The target is an archaeal polymerase nucleotidyl transferase domain-containing protein.

Target sequence: MDNKKKVLRILFENPTYSFHLRELARKGKVHPNSLIKITDELKSEGIVTKNKKKHLIEIKLNLENEKTIFVKKIENLKGVFDSGLLTYLKEKYSPSSITLIGSYSRGEDIEKSDIDIVISSETKKQFDLDRFEKKLKRKIHILIPSKKDITREFFNNLINGVTLYGGIKNEAI

Starting nanobody, numbered sequentially along the chain: QVQLVESGGALVQPGGSLRLSCAASGFTVRLYATRWYRQAPGKEREWVAGMLQNGKYTSYEDSVKGRFTISRDDARNTVYLQMNSLKPEDTAVYYCNVDMDGDYWGQGTQVTVSS

Structure prediction before any mutation:
Amino acid sequence: MDNKKKVLRILFENPTYSFHLRELARKGKVHPNSLIKITDELKSEGIVTKNKKKHLIEIKLNLENEKTIFVKKIENLKGVFDSGLLTYLKEKYSPSSITLIGSYSRGEDIEKSDIDIVISSETKKQFDLDRFEKKLKRKIHILIPSKKDITREFFNNLINGVTLYGGIKNEAI
Amino acid sequence: QVQLVESGGALVQPGGSLRLSCAASGFTVRLYATRWYRQAPGKEREWVAGMLQNGKYTSYEDSVKGRFTISRDDARNTVYLQMNSLKPEDTAVYYCNVDMDGDYWGQGTQVTVSS
Repeated sequence: MDNKKKVLRILFENPTYSFHLRELARKGKVHPNSLIKITDELKSEGIVTKNKKKHLIEIKLNLENEKTIFVKKIENLKGVFDSGLLTYLKEKYSPSSITLIGSYSRGEDIEKSDIDIVISSETKKQFDLDRFEKKLKRKIHILIPSKKDITREFFNNLINGVTLYGGIKNEAI
Repeated sequence: QVQLVESGGALVQPGGSLRLSCAASGFTVRLYATRWYRQAPGKEREWVAGMLQNGKYTSYEDSVKGRFTISRDDARNTVYLQMNSLKPEDTAVYYCNVDMDGDYWGQGTQVTVSS
């Protein structure tokens, strides 16, 4: 993984946190000189803000910028695929569909936000997700609705989510 | 070892309110979809309300929508049904239900709405 992607991942895992430059360099295992260049590039792209307080530089995601949210959404999706979660859920549930919904699917998640995944399956059992939650730095909820659970509002969340496998059937509403 | 125990059923006047509780033991209730059903005398058991595993997505039968609210206290492993603006038609035994690759039911709690 290149250094810019390492830095982005740490920022997106901690979207409300303000990092000191040296702190972010240590967490990313990135040389301070490379981090200066990376964060200058990210600032020029509108993804971060840099705030000099006294003699320290604080780096924070620019959550007011639509581009930041879009890039974060893409990185969230890549994180789900790279974690192996999708493969695991397909094996355990034999689903007709798997859909990521909620703030994580939109890049709008914060540290306390959950990853909400809707699975269309006859299997209702829950399985251990600890290794994926550690990789993604978020608690994961597996939602397995029946027909009665699918309100108009829920269906709107489903169709505005990101289908990771299979397809959503409109007949539910 | 899975057990659901409903409580809070009472006799109440039309327009009144009640809160039903469903205490769960032997499993973690937030891991499963939870539902309330009711059965009036001589009728089949009917679905009333449901809540998905994350506690965010709730659903209601049309006749109770806007009057009833399903909720959950994860620390107490308990599901609730807040019933407002009660009508005589709401008179029934109320059951909580969990689908854990098979339906699990409590013994029910009687709600009577009468003048």

All structures and outcomes here are computed, not measured by experiment.

Problem: The first round changes the binder's L to R at position 31 and Y to F at position 57. In CDR1, L31 hydrogen-bonds through its backbone to target Q126; in CDR2, Y57 rests against target I101, L143, F154 and N157. Could you say whether the pair is likely to hurt binding?

Solution: No, it is predicted to help, and the variant becomes the working design, on which later rounds build. R31 keeps the backbone bond and adds packing against Q126. F57 retains all of tyrosine's partners, although binder L52 loses touch with target L143. Dropping the hydroxyl may suit this largely hydrophobic patch, but neither substitution can be credited alone.

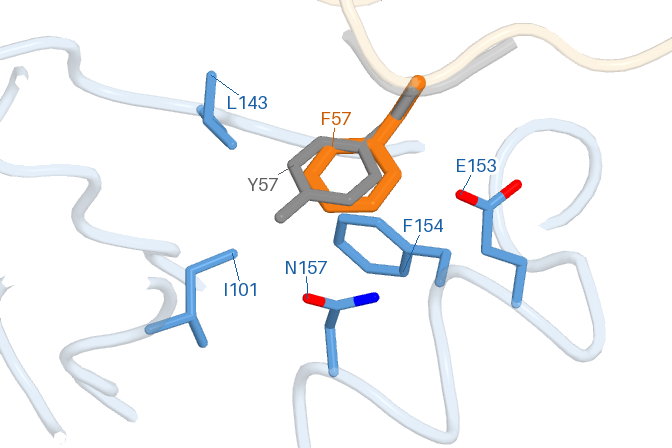
Y to F at position 57, with the old side chain gray, the new one orange, and target residues including I101, L143 and F154 blue. Each close-up shows one of several predicted models, with close polar atoms joined by dashes; the description keeps to bonds found in a majority of the models.

Problem: Binder S59, in CDR2, hydrogen-bonds to the backbone of target K148. If S to Y at position 59 were the only difference from the working design, would binding remain the same?

Solution: No, predicted binding decreases, so S59 stays. Tyrosine lies against target D149 and T151, but this packing apparently cannot repay the lost hydrogen bond.

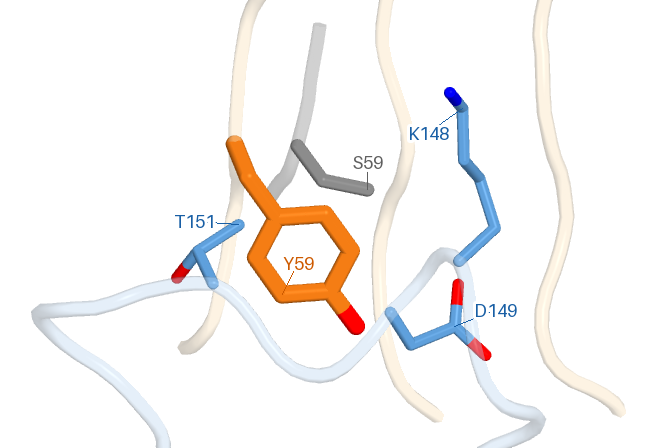
S to Y at position 59, beside target K148, D149 and T151.

Problem: Binder L52, in CDR2, sits against target P145, D149 and F154. Does L to R at position 52 weaken the interaction?

Solution: Yes, the predicted interaction is far weaker, and L52 stays. The variant cannot be placed reliably on the target. A long, charged side chain probably fits poorly beside the nonpolar proline and phenylalanine rings, even with an aspartate nearby.

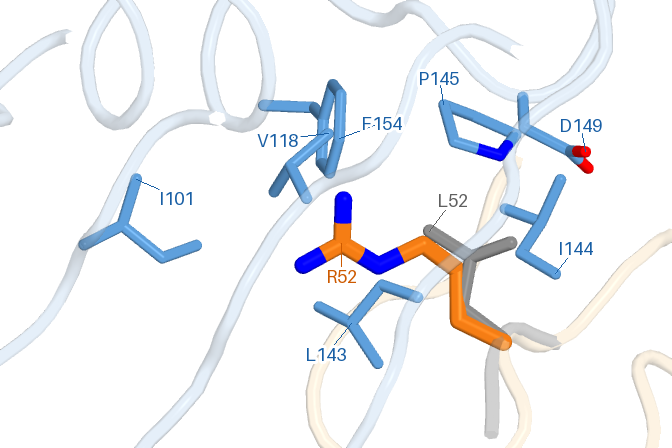
L to R at position 52, overlaid on the earlier pose near target P145, D149 and F154.

Problem: Binder F57 touches target I101, L143, F154 and N157. F to W at position 57: good idea or bad idea for binding?

Solution: Bad idea; predicted binding drops sharply, and F57 stays. Tryptophan keeps F154 and N157 and reaches target E153, but leaves I101 and L143. The larger ring seems unable to settle against those hydrophobic side chains.

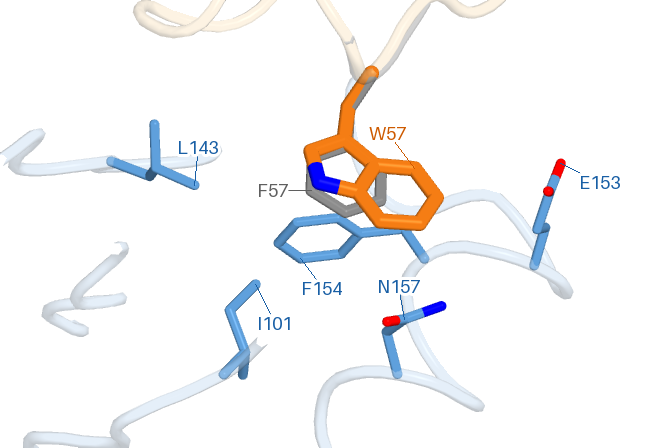
F to W at position 57, among target I101, L143, E153, F154 and N157.

Problem: Binder L52 touches target P145, D149 and F154, while binder F57 covers the adjoining patch around I101 and L143. Is L to S at position 52, together with F to I at position 57, a gain or a loss?

Solution: A large predicted loss, so neither is kept. No dependable binding arrangement emerges. Shrinking both side chains plausibly removes too much hydrophobic surface, though their separate effects are unknown.

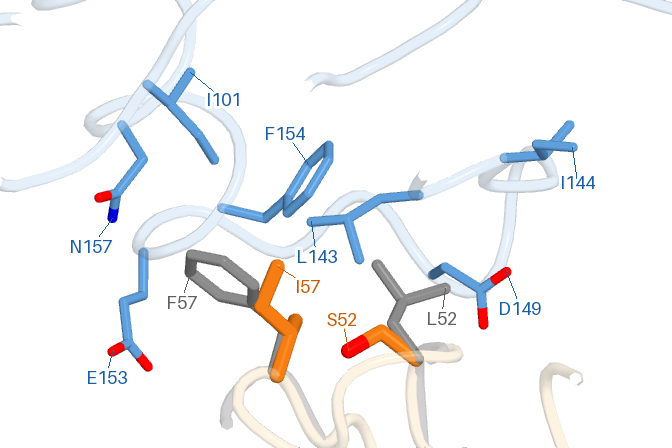
L to S at position 52 and F to I at position 57, overlaid on the earlier pose near target L143, D149 and F154.

Problem: Binder Y32, in CDR1, leans on target Q126. Suppose the substitution is Y to L at position 32. Would that be an upgrade?

Solution: No, the prediction is more of a wash, and Y32 stays. Leucine only grazes Q126, and hydrogen bonds from binder R31 to Q126 and binder R35 to target S146 disappear. Meanwhile, binder N54 bonds to target D116 and binder D101 packs against target K125, which may offset the losses.

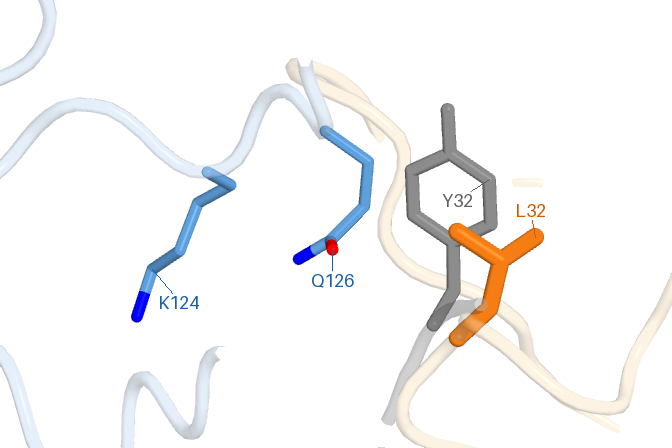
Y to L at position 32, beside target K124 and Q126.

Problem: Binder F57 lies on target I101, L143, F154 and N157. Could you say whether F to K at position 57 is likely to hurt the interaction?

Solution: Yes, it is predicted to hurt badly, so F57 remains. The binder's placement becomes uncertain. Lysine presumably brings a charge that is costly to bury, while lacking the ring's broad packing face.

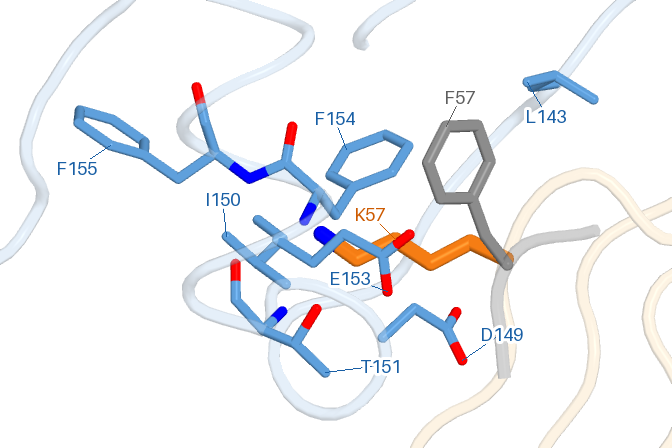
F to K at position 57, overlaid on the earlier pose near target L143, E153 and F154.

Problem: Binder S59 bonds to the target backbone at K148. If S to I at position 59 were the only change, would binding remain the same?

Solution: No, computed binding falls steeply, and S59 remains. Isoleucine touches target T151 but has no hydroxyl for the backbone bond. That loss, perhaps with its branched bulk, seems to outweigh contacts gained between binder L52 and target L143 and between binder N54 and target D116.

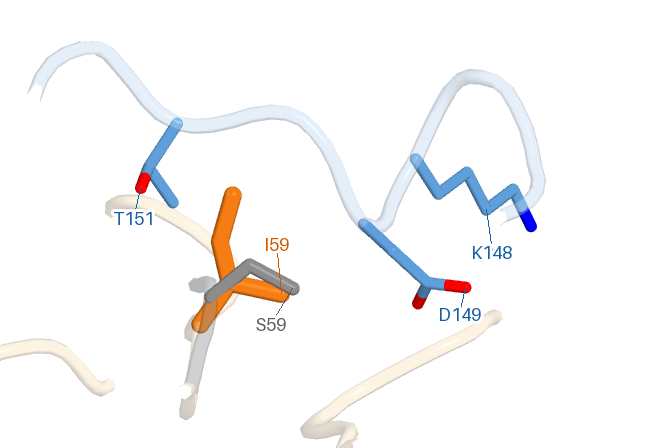
S to I at position 59, beside target K148, D149 and T151.

Problem: Binder R35, in CDR1, forms a salt bridge with target D149 and a hydrogen bond with target S146. Does R to Y at position 35 weaken the interaction?

Solution: No, the modelled interaction tightens, and Y35 joins the working design. Tyrosine hydrogen-bonds to D149 and packs against both it and target K148, while binder N54 gains a bond to target D116. The likely benefit is added packing with a polar link preserved. Removing a positive charge near K148 may also help.

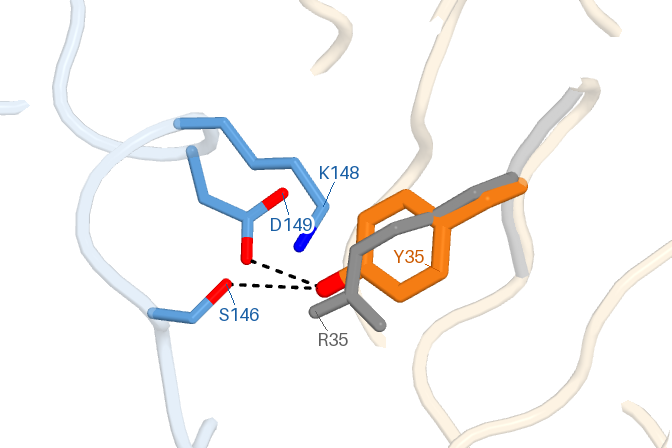
R to Y at position 35, beside target S146, K148 and D149.

Problem: Binder F57 covers the hydrophobic patch around target F154. Binder D101, in CDR3, packs against target K124 and K125 and hydrogen-bonds to their backbone. F to T at position 57 plus D to T at position 101: good idea or bad idea?

Solution: Bad idea; expected binding plunges, and both are discarded. The variant has no trustworthy modelled position. It probably disturbs two separate anchors, and the blame cannot be divided between them.

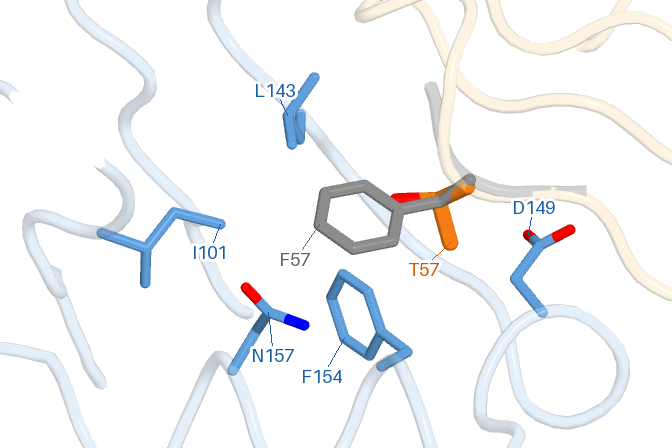
F to T at position 57, overlaid on the earlier pose near target I101, L143 and F154.

Problem: Binder S59 still holds the backbone of target K148. In your view, is S to D at position 59 a gain or a loss?

Solution: Seemingly a heavy loss in predicted binding, so S59 stays. The binder adopts a different pose, with D59 touching the target's K54 and L56 and bonding to the backbone of its H55. Repulsion from target D149 may disfavor the original arrangement.

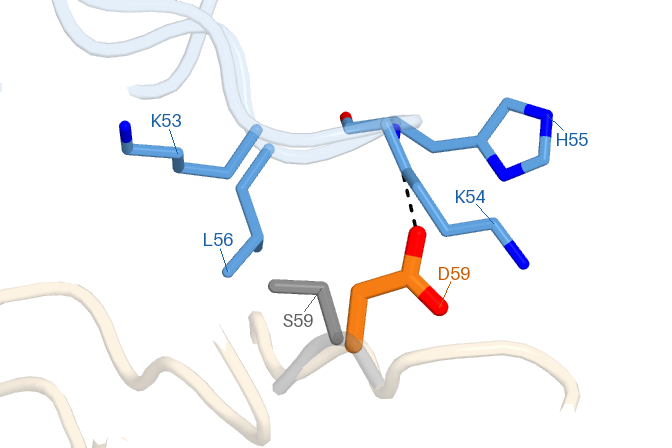
S to D at position 59 near target K54, H55 and L56, with the earlier binder overlaid on the variant's pose.

Problem: Binder N54, in CDR2, hydrogen-bonds to target D116 and touches target H141 and L143. Suppose the substitution is N to H at position 54. Would that be an upgrade?

Solution: Yes, a predicted upgrade, and H54 enters the working design. Histidine itself touches only H141, but binder K56 now packs against H141 and L143, and binder R30 no longer sits close to the like-charged target K139. The benefit may therefore come from adjustments elsewhere in the interface.

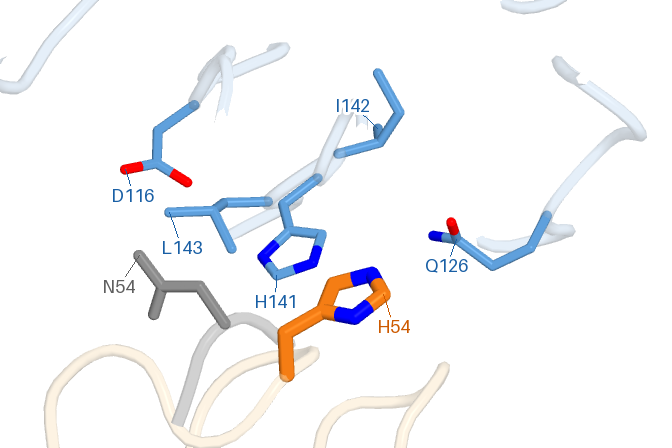
N to H at position 54, beside target D116, H141 and L143.

Problem: Binder L52 nestles against target P145, D149 and F154. Could you say whether L to F at position 52 is likely to hurt binding?

Solution: Yes, it is expected to hurt greatly, and L52 stays. Phenylalanine keeps the same partners, and binder R31 and K56 gain contacts, but binder S59 loses its bond to target K148. The bulkier ring may push that part of CDR2 out of place.

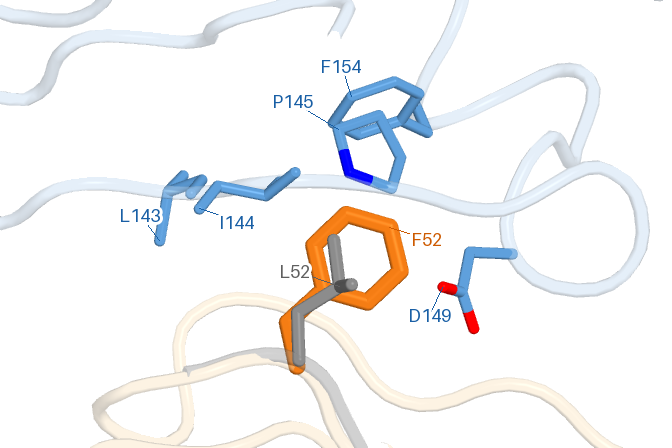
L to F at position 52, among target P145, D149 and F154.

Problem: Binder D101 now lies along the target loop at T123, K124 and K125, bonding to the backbone of both lysines. If D to L at position 101 were the only difference, would binding remain the same?

Solution: No, predicted binding decreases drastically, so D101 stays. No reliable complex is obtained. Leucine is similar in shape, but its side chain cannot accept hydrogen bonds, suggesting that this loop needs a polar partner.

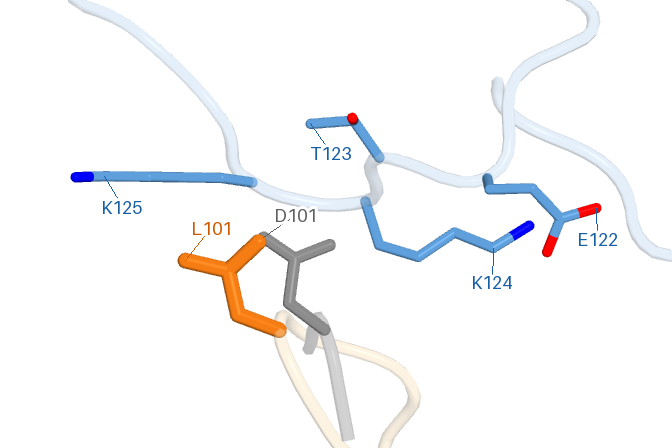
D to L at position 101, overlaid on the earlier pose near target T123, K124 and K125.

Problem: Binder K56, in CDR2, forms salt bridges with target D114 and D116 and rests on target H141 and L143. Does K to R at position 56 weaken the interaction?

Solution: No, the computed interaction is essentially unaffected, and K56 is retained. Arginine keeps only the D116 bridge from those contacts, but adds a hydrogen bond to target N157, while binder R31 regains its backbone bond to target Q126. With the charge preserved, these trades appear to cancel.

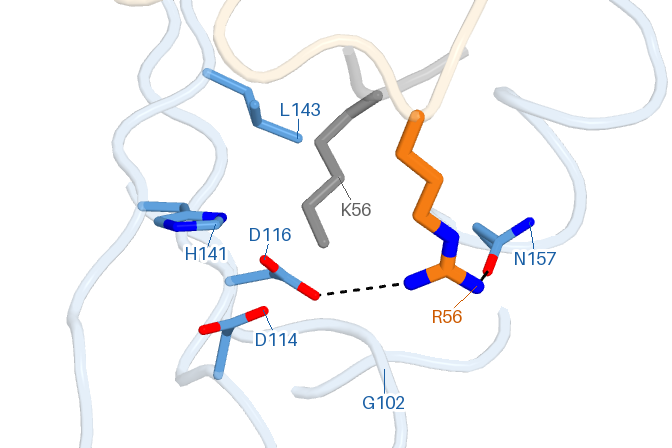
K to R at position 56, beside target D114, D116 and N157.

Problem: Binder L52 meets target P145, D149 and F154, and binder S59 bonds to target K148. L to F at position 52 with S to T at position 59: good idea or bad idea?

Solution: Bad idea; modelled binding drops a long way, and neither is kept. F52 keeps leucine's partners, while T59 touches target T151 without making the K148 bond. Binder D101 also loses part of its hold on the target loop. F52 alone already fares poorly, so threonine's share is unclear.

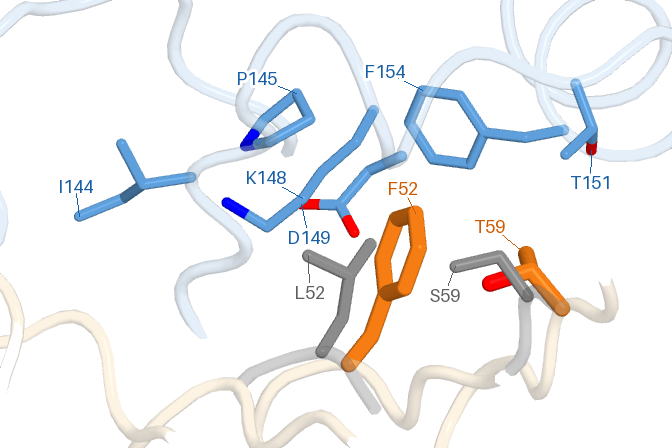
L to F at position 52 and S to T at position 59, near target P145, K148, T151 and F154.

Problem: Binder L52 again starts against target P145, D149 and F154. Would you call L to Y at position 52 a gain or a loss?

Solution: A severe predicted loss, so L52 stays. Tyrosine touches D149 and F154 and bonds to the D149 backbone, but leaves P145. Despite gains at binder R31 and K56, binder W47 and S59 both release target K148, and binder D101 leaves target T123. As with phenylalanine, the ring seems to fit at its neighbors' expense.

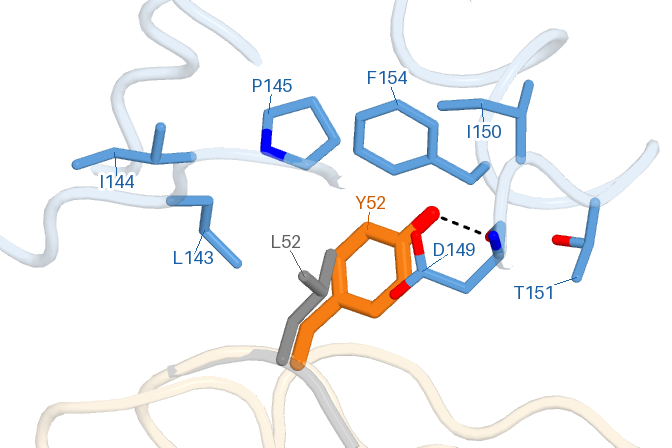
L to Y at position 52, among target P145, D149 and F154.

The best design overall carries L to R at position 31, R to Y at position 35, N to H at position 54 and Y to F at position 57. It is predicted to bind far better than the starting nanobody, and its interface is modelled with confidence.

Final sequence: QVQLVESGGALVQPGGSLRLSCAASGFTVRRYATYWYRQAPGKEREWVAGMLQHGKFTSYEDSVKGRFTISRDDARNTVYLQMNSLKPEDTAVYYCNVDMDGDYWGQGTQVTVSS

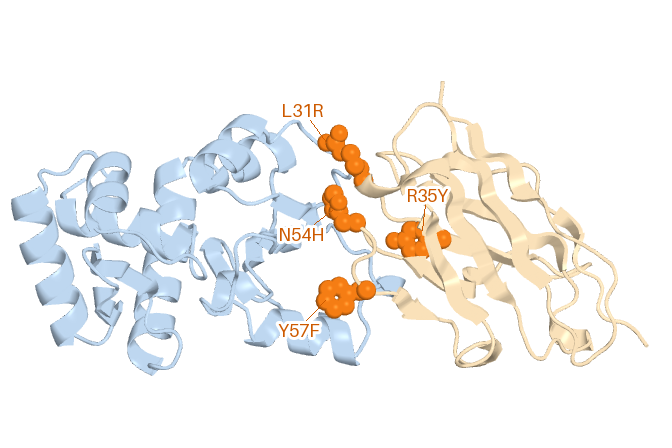
The final complex, with the target pale blue, the binder pale orange and the side chains that differ from the start as orange spheres.

The predictions favor a closely sized hydrophobic center in CDR2: leucine at position 52 against target P145 and F154, and phenylalanine at position 57 against target I101, L143 and F154. They also favor polar side chains that hold the target's backbone, with a small serine at position 59 for K148 and aspartate at position 101 for K124 and K125.

Around these anchors, the predictions prefer tyrosine at position 35 beside target K148 and D149, and histidine at position 54 against target H141. Arginine at position 31 adds packing on target Q126, though its benefit is never isolated. Position 56 accepts lysine or arginine opposite target D116, and position 32 accepts tyrosine or leucine.

The choices to avoid, by these predictions, are positive charge or larger rings at positions 52 and 57, shrinking both together, bulky or acidic residues at position 59, and a nonpolar replacement at position 101.